# Substitutions in a nanobody designed against a YafQ family toxin

The target was a type II toxin-antitoxin system YafQ family toxin from an unclassified Bifidobacterium.

Target sequence: MYELSFSKEFLRDAKKLKKKHYDMGKLYEVFHVLERGDAETLRRKYRDHQLKGDLKAYRELHVEADWLLIYRVEENILLITLMRTGSHDQLLR

Starting nanobody, numbered sequentially: QVQLVETGGGLVQPGGSLRLSCTASGFEFFIFNVTWYRQAPGKQRELVAVISYDGTKTNYTDSVRGRFTISRDNTKNMVYLQMNSLKPEDTAVYYCNVRSLGSWGQGTQVTVSS

Predicted complex (target, then binder):
């Protein structure tokens, strides 16, 4: 079981998505999958992958088609830090 | 400012019931787990119950399992602790807490006495 931590940026992103009436239930489903370390579901359902280059410390998954979630894993302490979430346009700004 | 406010404590006879409430403000309550703790005089705070951010996972310390029920309402930013079959050993100040924020309220006194 992994513990989840939230960056300040993630909290701001999540607040925006809630105000835009995104389905928080889908975000919670992803939280549950991350907490249990279900790599198969992450890969198959959420298209989870490591980012490239300067961002190789991070992973990205798709909550839905244009709903990204970026995170990092510290395996030695079983900690997942959620960094950003939202559409490609929101995150590229 | 992050705030947690506990209410609903009081004096009750053994076997009685109380419902505690925790009202949260100043943060994105809907993504945080919440814990109830209690502290009896001269003792350290002990965990009572935990509820996950979406309310789907709960856990309890052994001494309250089956008697206490934790619940939450993310639309109202509230967490509740329903306490049934109260015993004198449940006498304590009860606190709600969000561990990752390090935030505590003032607590609410529960006294179980005949």
């Amino acid at each position: 079981m992994y513990e989840l931590s939230f960056s300040k940026e993630f909290l701001r992103d999540a607040k925006k998505l809630k105000k835009k009436h995104y389905d928080m239930g889908k975000l919670y489903e992803v939280f549950h999958v991350l907490e249990r370390g279900d790599a198969e579901t992450l890969r198959r359902k959420y298209r989870d992958h490591q980012l490239k280059g300067d961002l190789k410390a991070y992973r990205e998954l798709h909550v839905e088609a244009d709903w990204l979630l970026i995170y990092r894993v510290e395996e030695n302490i079983l900690l997942i830090t959620l960094m950003r979430t939202g559409s490609h346009d929101q995150l590229l700004r | 400012q992050v705030q947690l406010v506990e209410t609903g404590g009081g004096l009750v006879q053994p076997g009685g019931s109380l419902r505690l409430s925790c009202t949260a403000s100043g943060f994105e309550f809907f993504i945080f787990n919440v814990t109830w703790y209690r502290q009896a005089p001269g003792k350290q705070r002990e965990l009572v119950a935990v509820i996950s951010y979406d309310g789907t996972k709960t856990n309890y310390t052994d001494s309250v399992r089956g008697r206490f029920t934790i619940s939450r309402d993310n639309t109202k930013n509230m967490v509740y602790l329903q306490m049934n079959s109260l015993k004198p050993e449940d006498t304590a100040v009860y606190y709600c807490n969000v561990r990752s924020l390090g935030s505590w309220g003032q607590g609410t006194q529960v006294t179980v006495s005949s």

All structures and binding effects reported here were predicted by computation, and none was measured.

## Design 1

The first design combined p.Phe32Tyr in CDR1 with p.Ser52Asn and p.Lys57Arg in CDR2. Binder Phe32 had rested against target Phe6 and Leu11, Ser52 had no steady contact, and Lys57 formed a salt bridge with target Glu35. Predicted binding was better than that of the starting nanobody, and this design became the incumbent.

Tyr32 kept both contacts, Asn52 grazed target His32, and Arg57 retained the bridge while reaching target Met1. Binder Ile31 lost contact with target Phe10. Arginine's longer reach may have helped, but no substitution was tested alone.

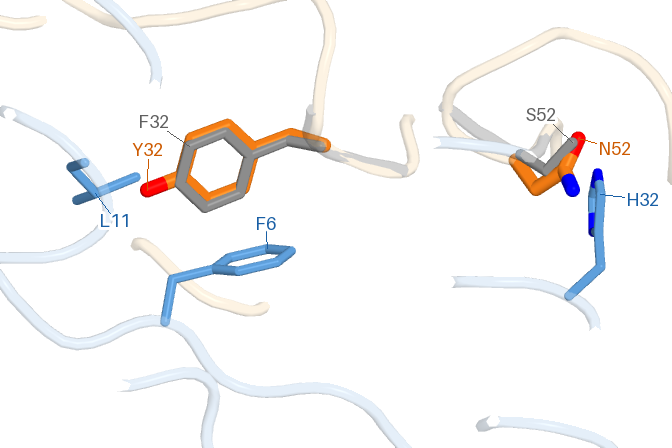
Substitutions p.Phe32Tyr and p.Ser52Asn beside target Phe6, Leu11 and His32, with old side chains gray, new ones orange and target residues blue. These views use one predicted model apiece and draw its polar contacts as dashes; the description keeps to bonds found in a majority of the models.

## Design 2

Here p.Glu28Asp, p.Tyr32His and p.Tyr53Ser were combined. Binder Glu28 had touched target Lys15, and Tyr32 target Phe6 and Leu11. Tyr53 lay against target Tyr28, Phe31, His32 and Glu35, hydrogen-bonding to the last two. The variant was expected to bind far less tightly than the incumbent. It could not be placed reliably, perhaps because all three side chains had shrunk.

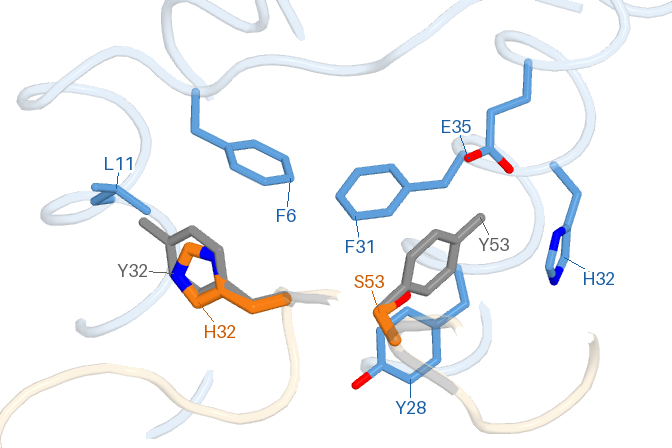
Substitutions p.Tyr53Ser and p.Tyr32His on the incumbent's pose, near target Phe6, Leu11, Tyr28, Phe31, His32 and Glu35.

## Design 3

This design carried p.Tyr32Phe, p.Gly55Pro and p.Arg57Lys. Tyr32 had contacted target Phe6 and Leu11, Arg57 target Met1 and Glu35, and Gly55 nothing consistently. Its computed affinity came out far behind the incumbent's, with no dependable pose. Since the other two substitutions restored starting residues, proline was the likeliest cause, possibly through strain on the CDR2 backbone.

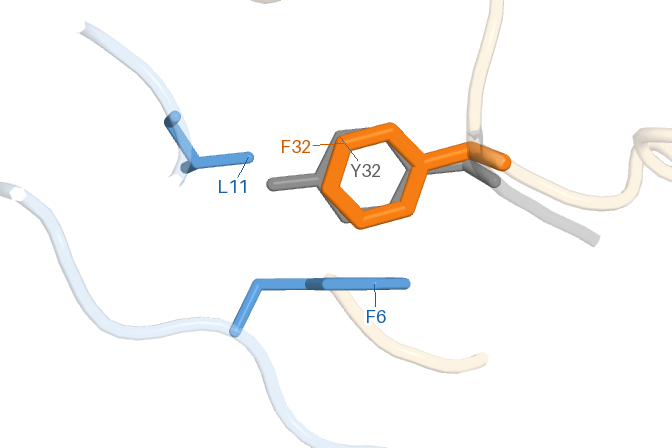
Substitution p.Tyr32Phe beside target Phe6 and Leu11.

## Design 4

Substitution p.Phe30His replaced a CDR1 ring that lay against target Ala14, Lys18 and Met24, while the residue's backbone hydrogen-bonded to target Tyr28. Predicted binding was far worse than the incumbent's, and the binding mode became uncertain. Histidine could still offer the backbone bond, so its smaller, more polar ring probably suited this largely nonpolar patch poorly.

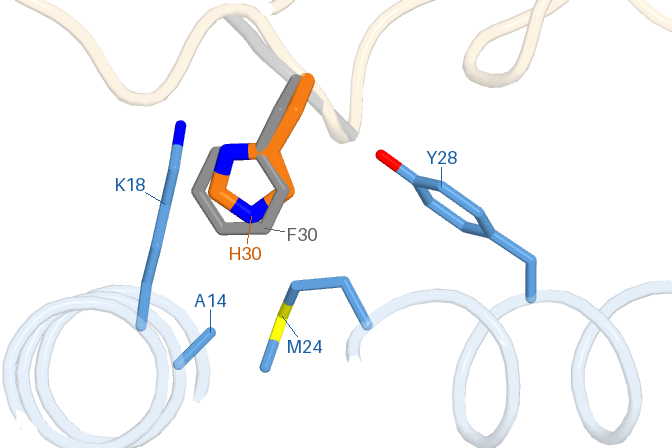
Substitution p.Phe30His on the incumbent's pose, near target Ala14, Lys18, Met24 and Tyr28.

## Design 5

Next came p.Asn33Ser, p.Asn52Glu and p.Arg57Lys. Asn33 had no steady contact, Asn52 brushed target His32, and Arg57 met target Met1 and Glu35. The variant was predicted to bind much less tightly than the incumbent and found no convincing pose. Glu52 may have brought negative charge too near target Glu35, although its effect was not isolated.

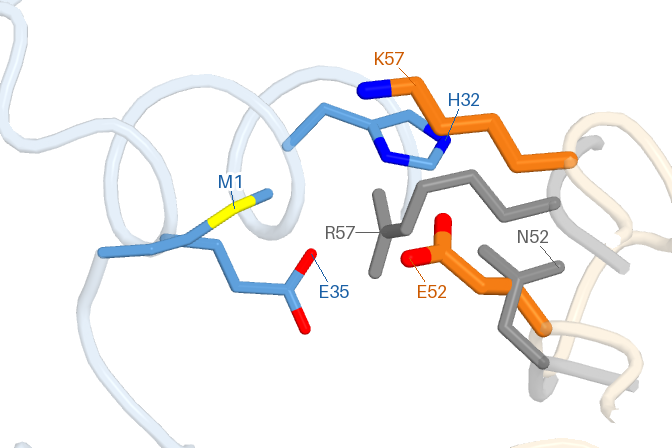
Substitutions p.Arg57Lys and p.Asn52Glu with target Met1, His32 and Glu35.

## Design 6

Substitutions p.Glu28Asp, p.Tyr32Met and p.Asp54Asn were made together. Binder Glu28 had touched target Lys15, and Tyr32 target Phe6 and Leu11. Asp54 in CDR2 lay against target Tyr28 and hydrogen-bonded to target His32. Modelled affinity fell far behind the incumbent's, and the complex was poorly defined. The shorter acid, the lost ring or the neutralized charge could each have contributed.

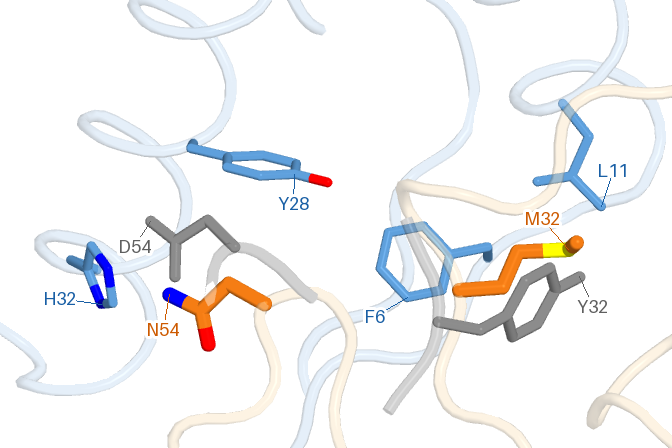
Substitutions p.Tyr32Met and p.Asp54Asn with target Phe6, Leu11, Tyr28 and His32.

## Design 7

On its own, p.Asp54Ser changed the residue that met target Tyr28 and His32. Computed binding was far worse than the incumbent's, with no reliable placement. A short, neutral hydroxyl apparently could not replace the carboxylate as a partner for the histidine.

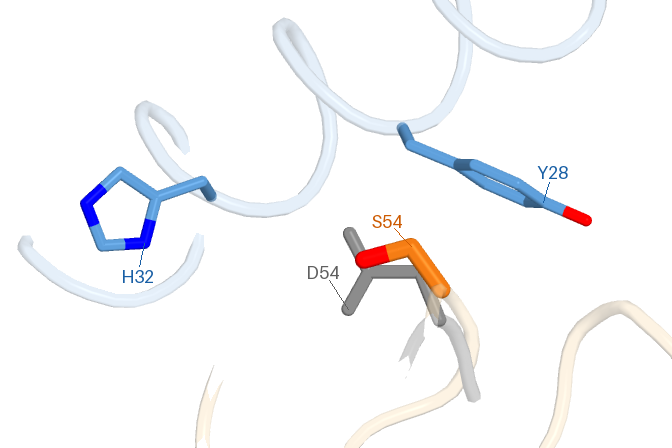
Substitution p.Asp54Ser beside target Tyr28 and His32.

## Design 8

This design joined p.Phe30Leu and p.Tyr53Phe to p.Asp54Ser. Phe30 had covered target Ala14, Lys18 and Met24, while Tyr53 and Asp54 both hydrogen-bonded to target His32. It was expected to bind far less tightly than the incumbent, and its pose was unresolved. Because p.Asp54Ser alone had sufficed for such a loss, little could be inferred about the other two substitutions.

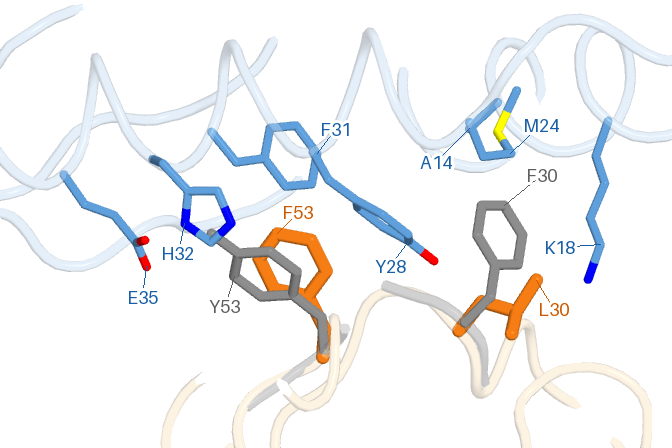
Substitutions p.Tyr53Phe and p.Phe30Leu on the incumbent's pose, near target Ala14, Lys18, Met24, Tyr28, Phe31, His32 and Glu35.

## Design 9

Here p.Phe30His accompanied p.Ile31Phe and p.Tyr53Lys. Binder Ile31 had contacted target Phe6, Leu11 and Phe31, between the patches occupied by Phe30 and Tyr53. Predicted affinity came out far behind the incumbent's, and no trustworthy complex emerged. His30 could account for this alone, and the accompanying substitutions did not compensate.

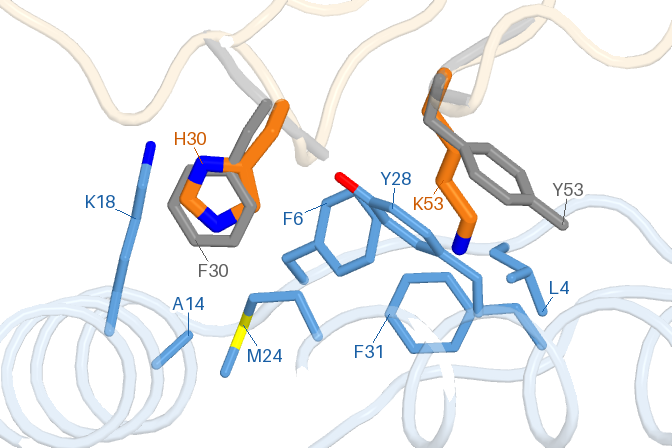
Substitutions p.Tyr53Lys and p.Phe30His on the incumbent's pose, near target Leu4, Phe6, Ala14, Lys18, Met24, Tyr28 and Phe31.

## Design 10

Substitutions p.Phe30Gln, p.Asp54Lys and p.Arg57Lys altered residues that had met target Met24, His32 and Glu35, respectively, among others. Modelled binding was much worse than the incumbent's, and the nanobody's position was uncertain. Polarity at position 30 and charge reversal at 54 were both plausible causes, given the earlier single substitutions.

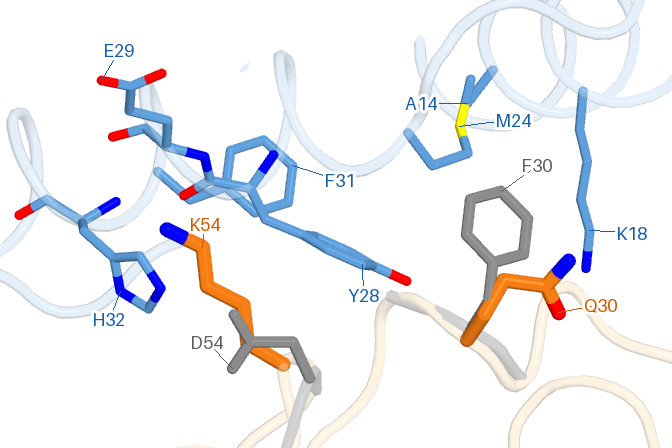
Substitutions p.Phe30Gln and p.Asp54Lys on the incumbent's pose, near target Ala14, Lys18, Met24, Tyr28, Glu29, Phe31 and His32.

## Design 11

Alone, p.Tyr53Lys replaced the side chain that spanned target Tyr28, Phe31, His32 and Glu35. The variant was predicted to bind far less tightly than the incumbent and lacked a credible pose. Lysine could in principle pair with Glu35, but it probably could not reproduce a flat ring among aromatic neighbors together with a hydrogen-bonding hydroxyl.

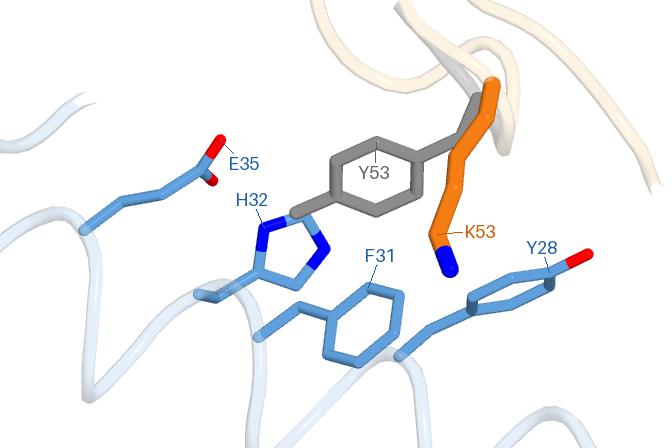
Substitution p.Tyr53Lys on the incumbent's pose, near target Tyr28, Phe31, His32 and Glu35.

## Design 12

This design combined p.Val34Met in CDR1, p.Thr56Ser in CDR2 and p.Gly102Asn in CDR3. Thr56 by now only grazed target His32, and the other two had no steady contact. Its computed affinity came out ahead of the incumbent's, and all three substitutions were carried forward. Ser56 still grazed His32, while Met34 and Asn102 gained no steady partner, so the contacts did not explain the improvement.

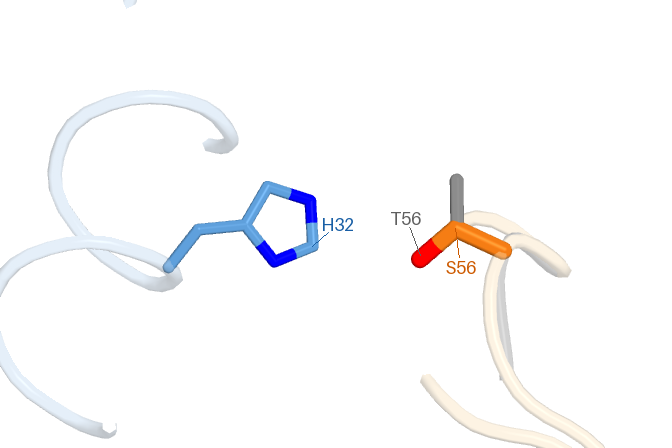
Substitution p.Thr56Ser beside target His32.

## Design 13

Substitution p.Ile31Leu changed the CDR1 residue lying against target Phe6, Leu11 and Phe31. Predicted binding was better than the incumbent's, and this design took its place. Leu31 kept both phenylalanine contacts but lost Leu11. The gain may therefore have reflected shape, since leucine branches farther from the backbone and might sit more comfortably against the rings.

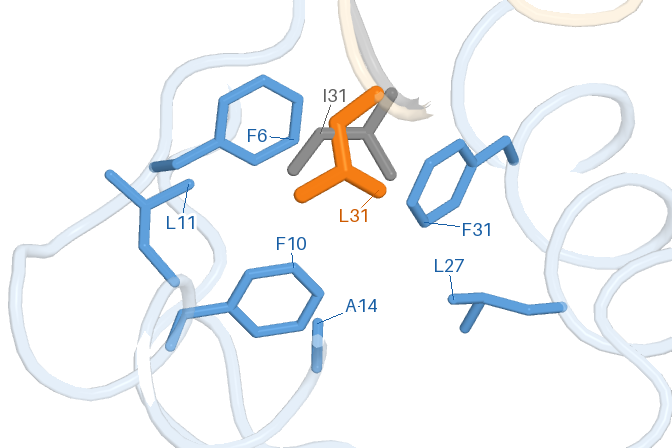
Substitution p.Ile31Leu among target Phe6, Phe10, Leu11, Ala14, Leu27 and Phe31.

## Design 14

Substitution p.Asp54Val replaced the aspartate that touched target Tyr28 and hydrogen-bonded to target His32. The variant was expected to bind far less tightly than the incumbent, and no pose was well supported. Valine's side chain cannot hydrogen-bond, and this result, like that for serine, suggested a need for the carboxylate.

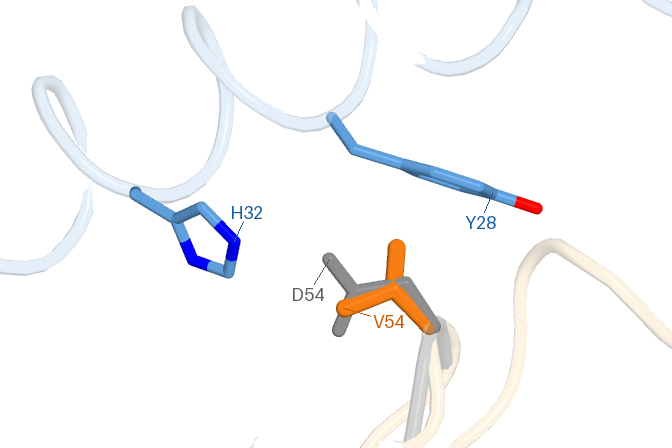
Substitution p.Asp54Val on the incumbent's pose, near target Tyr28 and His32.

## Design 15

Three conservative substitutions, p.Phe30Tyr, p.Tyr53Phe and p.Asp54Glu, affected the residues around target Tyr28, two of which hydrogen-bonded to target His32. Modelled affinity came out far behind the incumbent's, with the interface left undefined. Adding one hydroxyl, removing another and lengthening the acid may together have upset a precise fit.

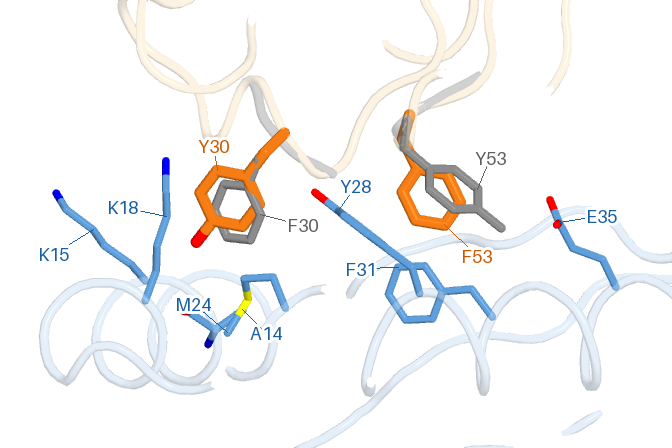
Substitutions p.Tyr53Phe and p.Phe30Tyr on the incumbent's pose, near target Ala14, Lys15, Lys18, Met24, Tyr28, Phe31 and Glu35.

## Design 16

Here p.Leu31Phe, p.Tyr32Trp and p.Tyr53Asn were combined. Leu31 and Tyr32 had shared target Phe6, while Leu31 and Tyr53 shared target Phe31. Computed binding was far worse than the incumbent's, and the nanobody could not be positioned with confidence. Crowding in CDR1, loss of the ring at 53, or both may have been responsible.

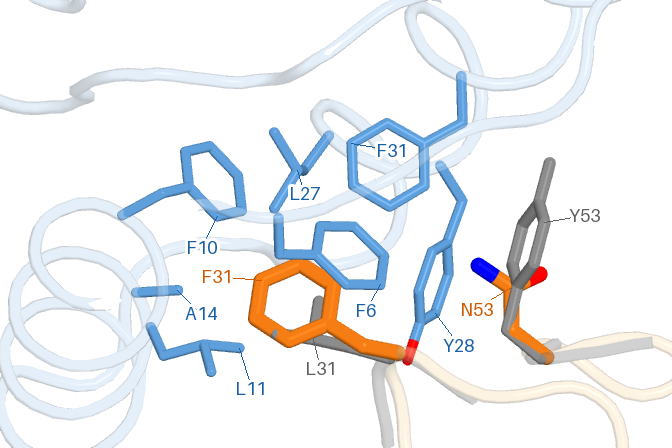
Substitutions p.Leu31Phe and p.Tyr53Asn on the incumbent's pose, near target Phe6, Phe10, Leu11, Ala14, Leu27, Tyr28 and Phe31.

## Design 17

Substitutions p.Phe30Pro, p.Leu31Gly and p.Tyr53Leu replaced side chains that had covered target Met24, Phe6 and Phe31, among others. The variant was predicted to bind much less tightly than the incumbent and had no settled pose. It probably gave up too much nonpolar surface, and proline and glycine may also have reshaped CDR1.

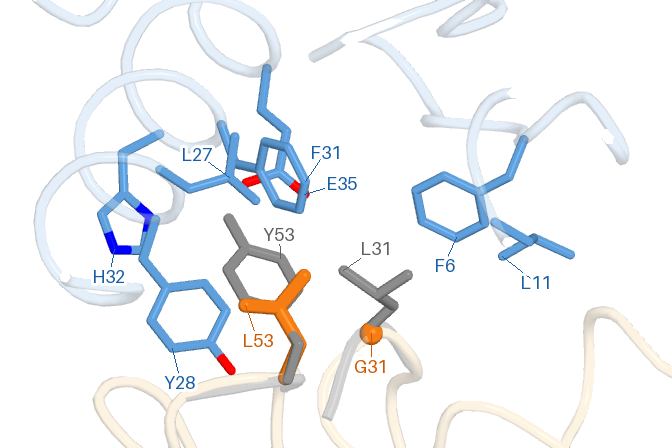
Substitutions p.Tyr53Leu and p.Leu31Gly on the incumbent's pose, near target Phe6, Leu11, Leu27, Tyr28, Phe31, His32 and Glu35.

## The resulting nanobody and the target's preferences

Design 13 was the best overall, with a confidently modelled interface and predicted binding far better than at the start. It carried p.Ile31Leu, p.Phe32Tyr, p.Val34Met, p.Ser52Asn, p.Thr56Ser, p.Lys57Arg and p.Gly102Asn.

Final sequence: QVQLVETGGGLVQPGGSLRLSCTASGFEFFLYNMTWYRQAPGKQRELVAVINYDGSRTNYTDSVRGRFTISRDNTKNMVYLQMNSLKPEDTAVYYCNVRSLNSWGQGTQVTVSS

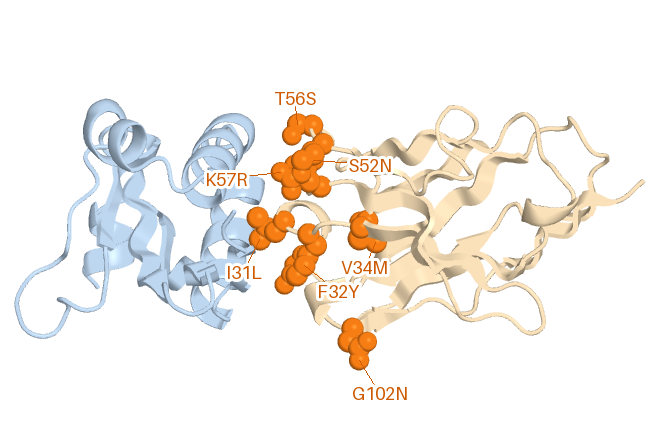
The final complex, with the target pale blue, the binder pale orange and side chains differing from the start as orange spheres.

On this mostly helical site, the predictions favored nonpolar bulk in CDR1: phenylalanine at 30 against target Ala14, Lys18 and Met24, leucine at 31 against target Phe6 and Phe31, and an aromatic ring at 32 against target Phe6 and Leu11. In CDR2 they favored Tyr53, hydrogen-bonded to target His32 and Glu35, and Asp54, bonded to the same histidine. Binder Glu28 touched target Lys15 and framework Asn74 hydrogen-bonded to target Tyr28, although neither was tested alone. The earlier salt bridge from position 57 was not among the final contacts.

Above all, the predictions argued against replacing binder Phe30, Tyr53 or Asp54. Every design that altered one fared far worse, and single substitutions supported this at each position. They favored keeping those three and refining the residues around them.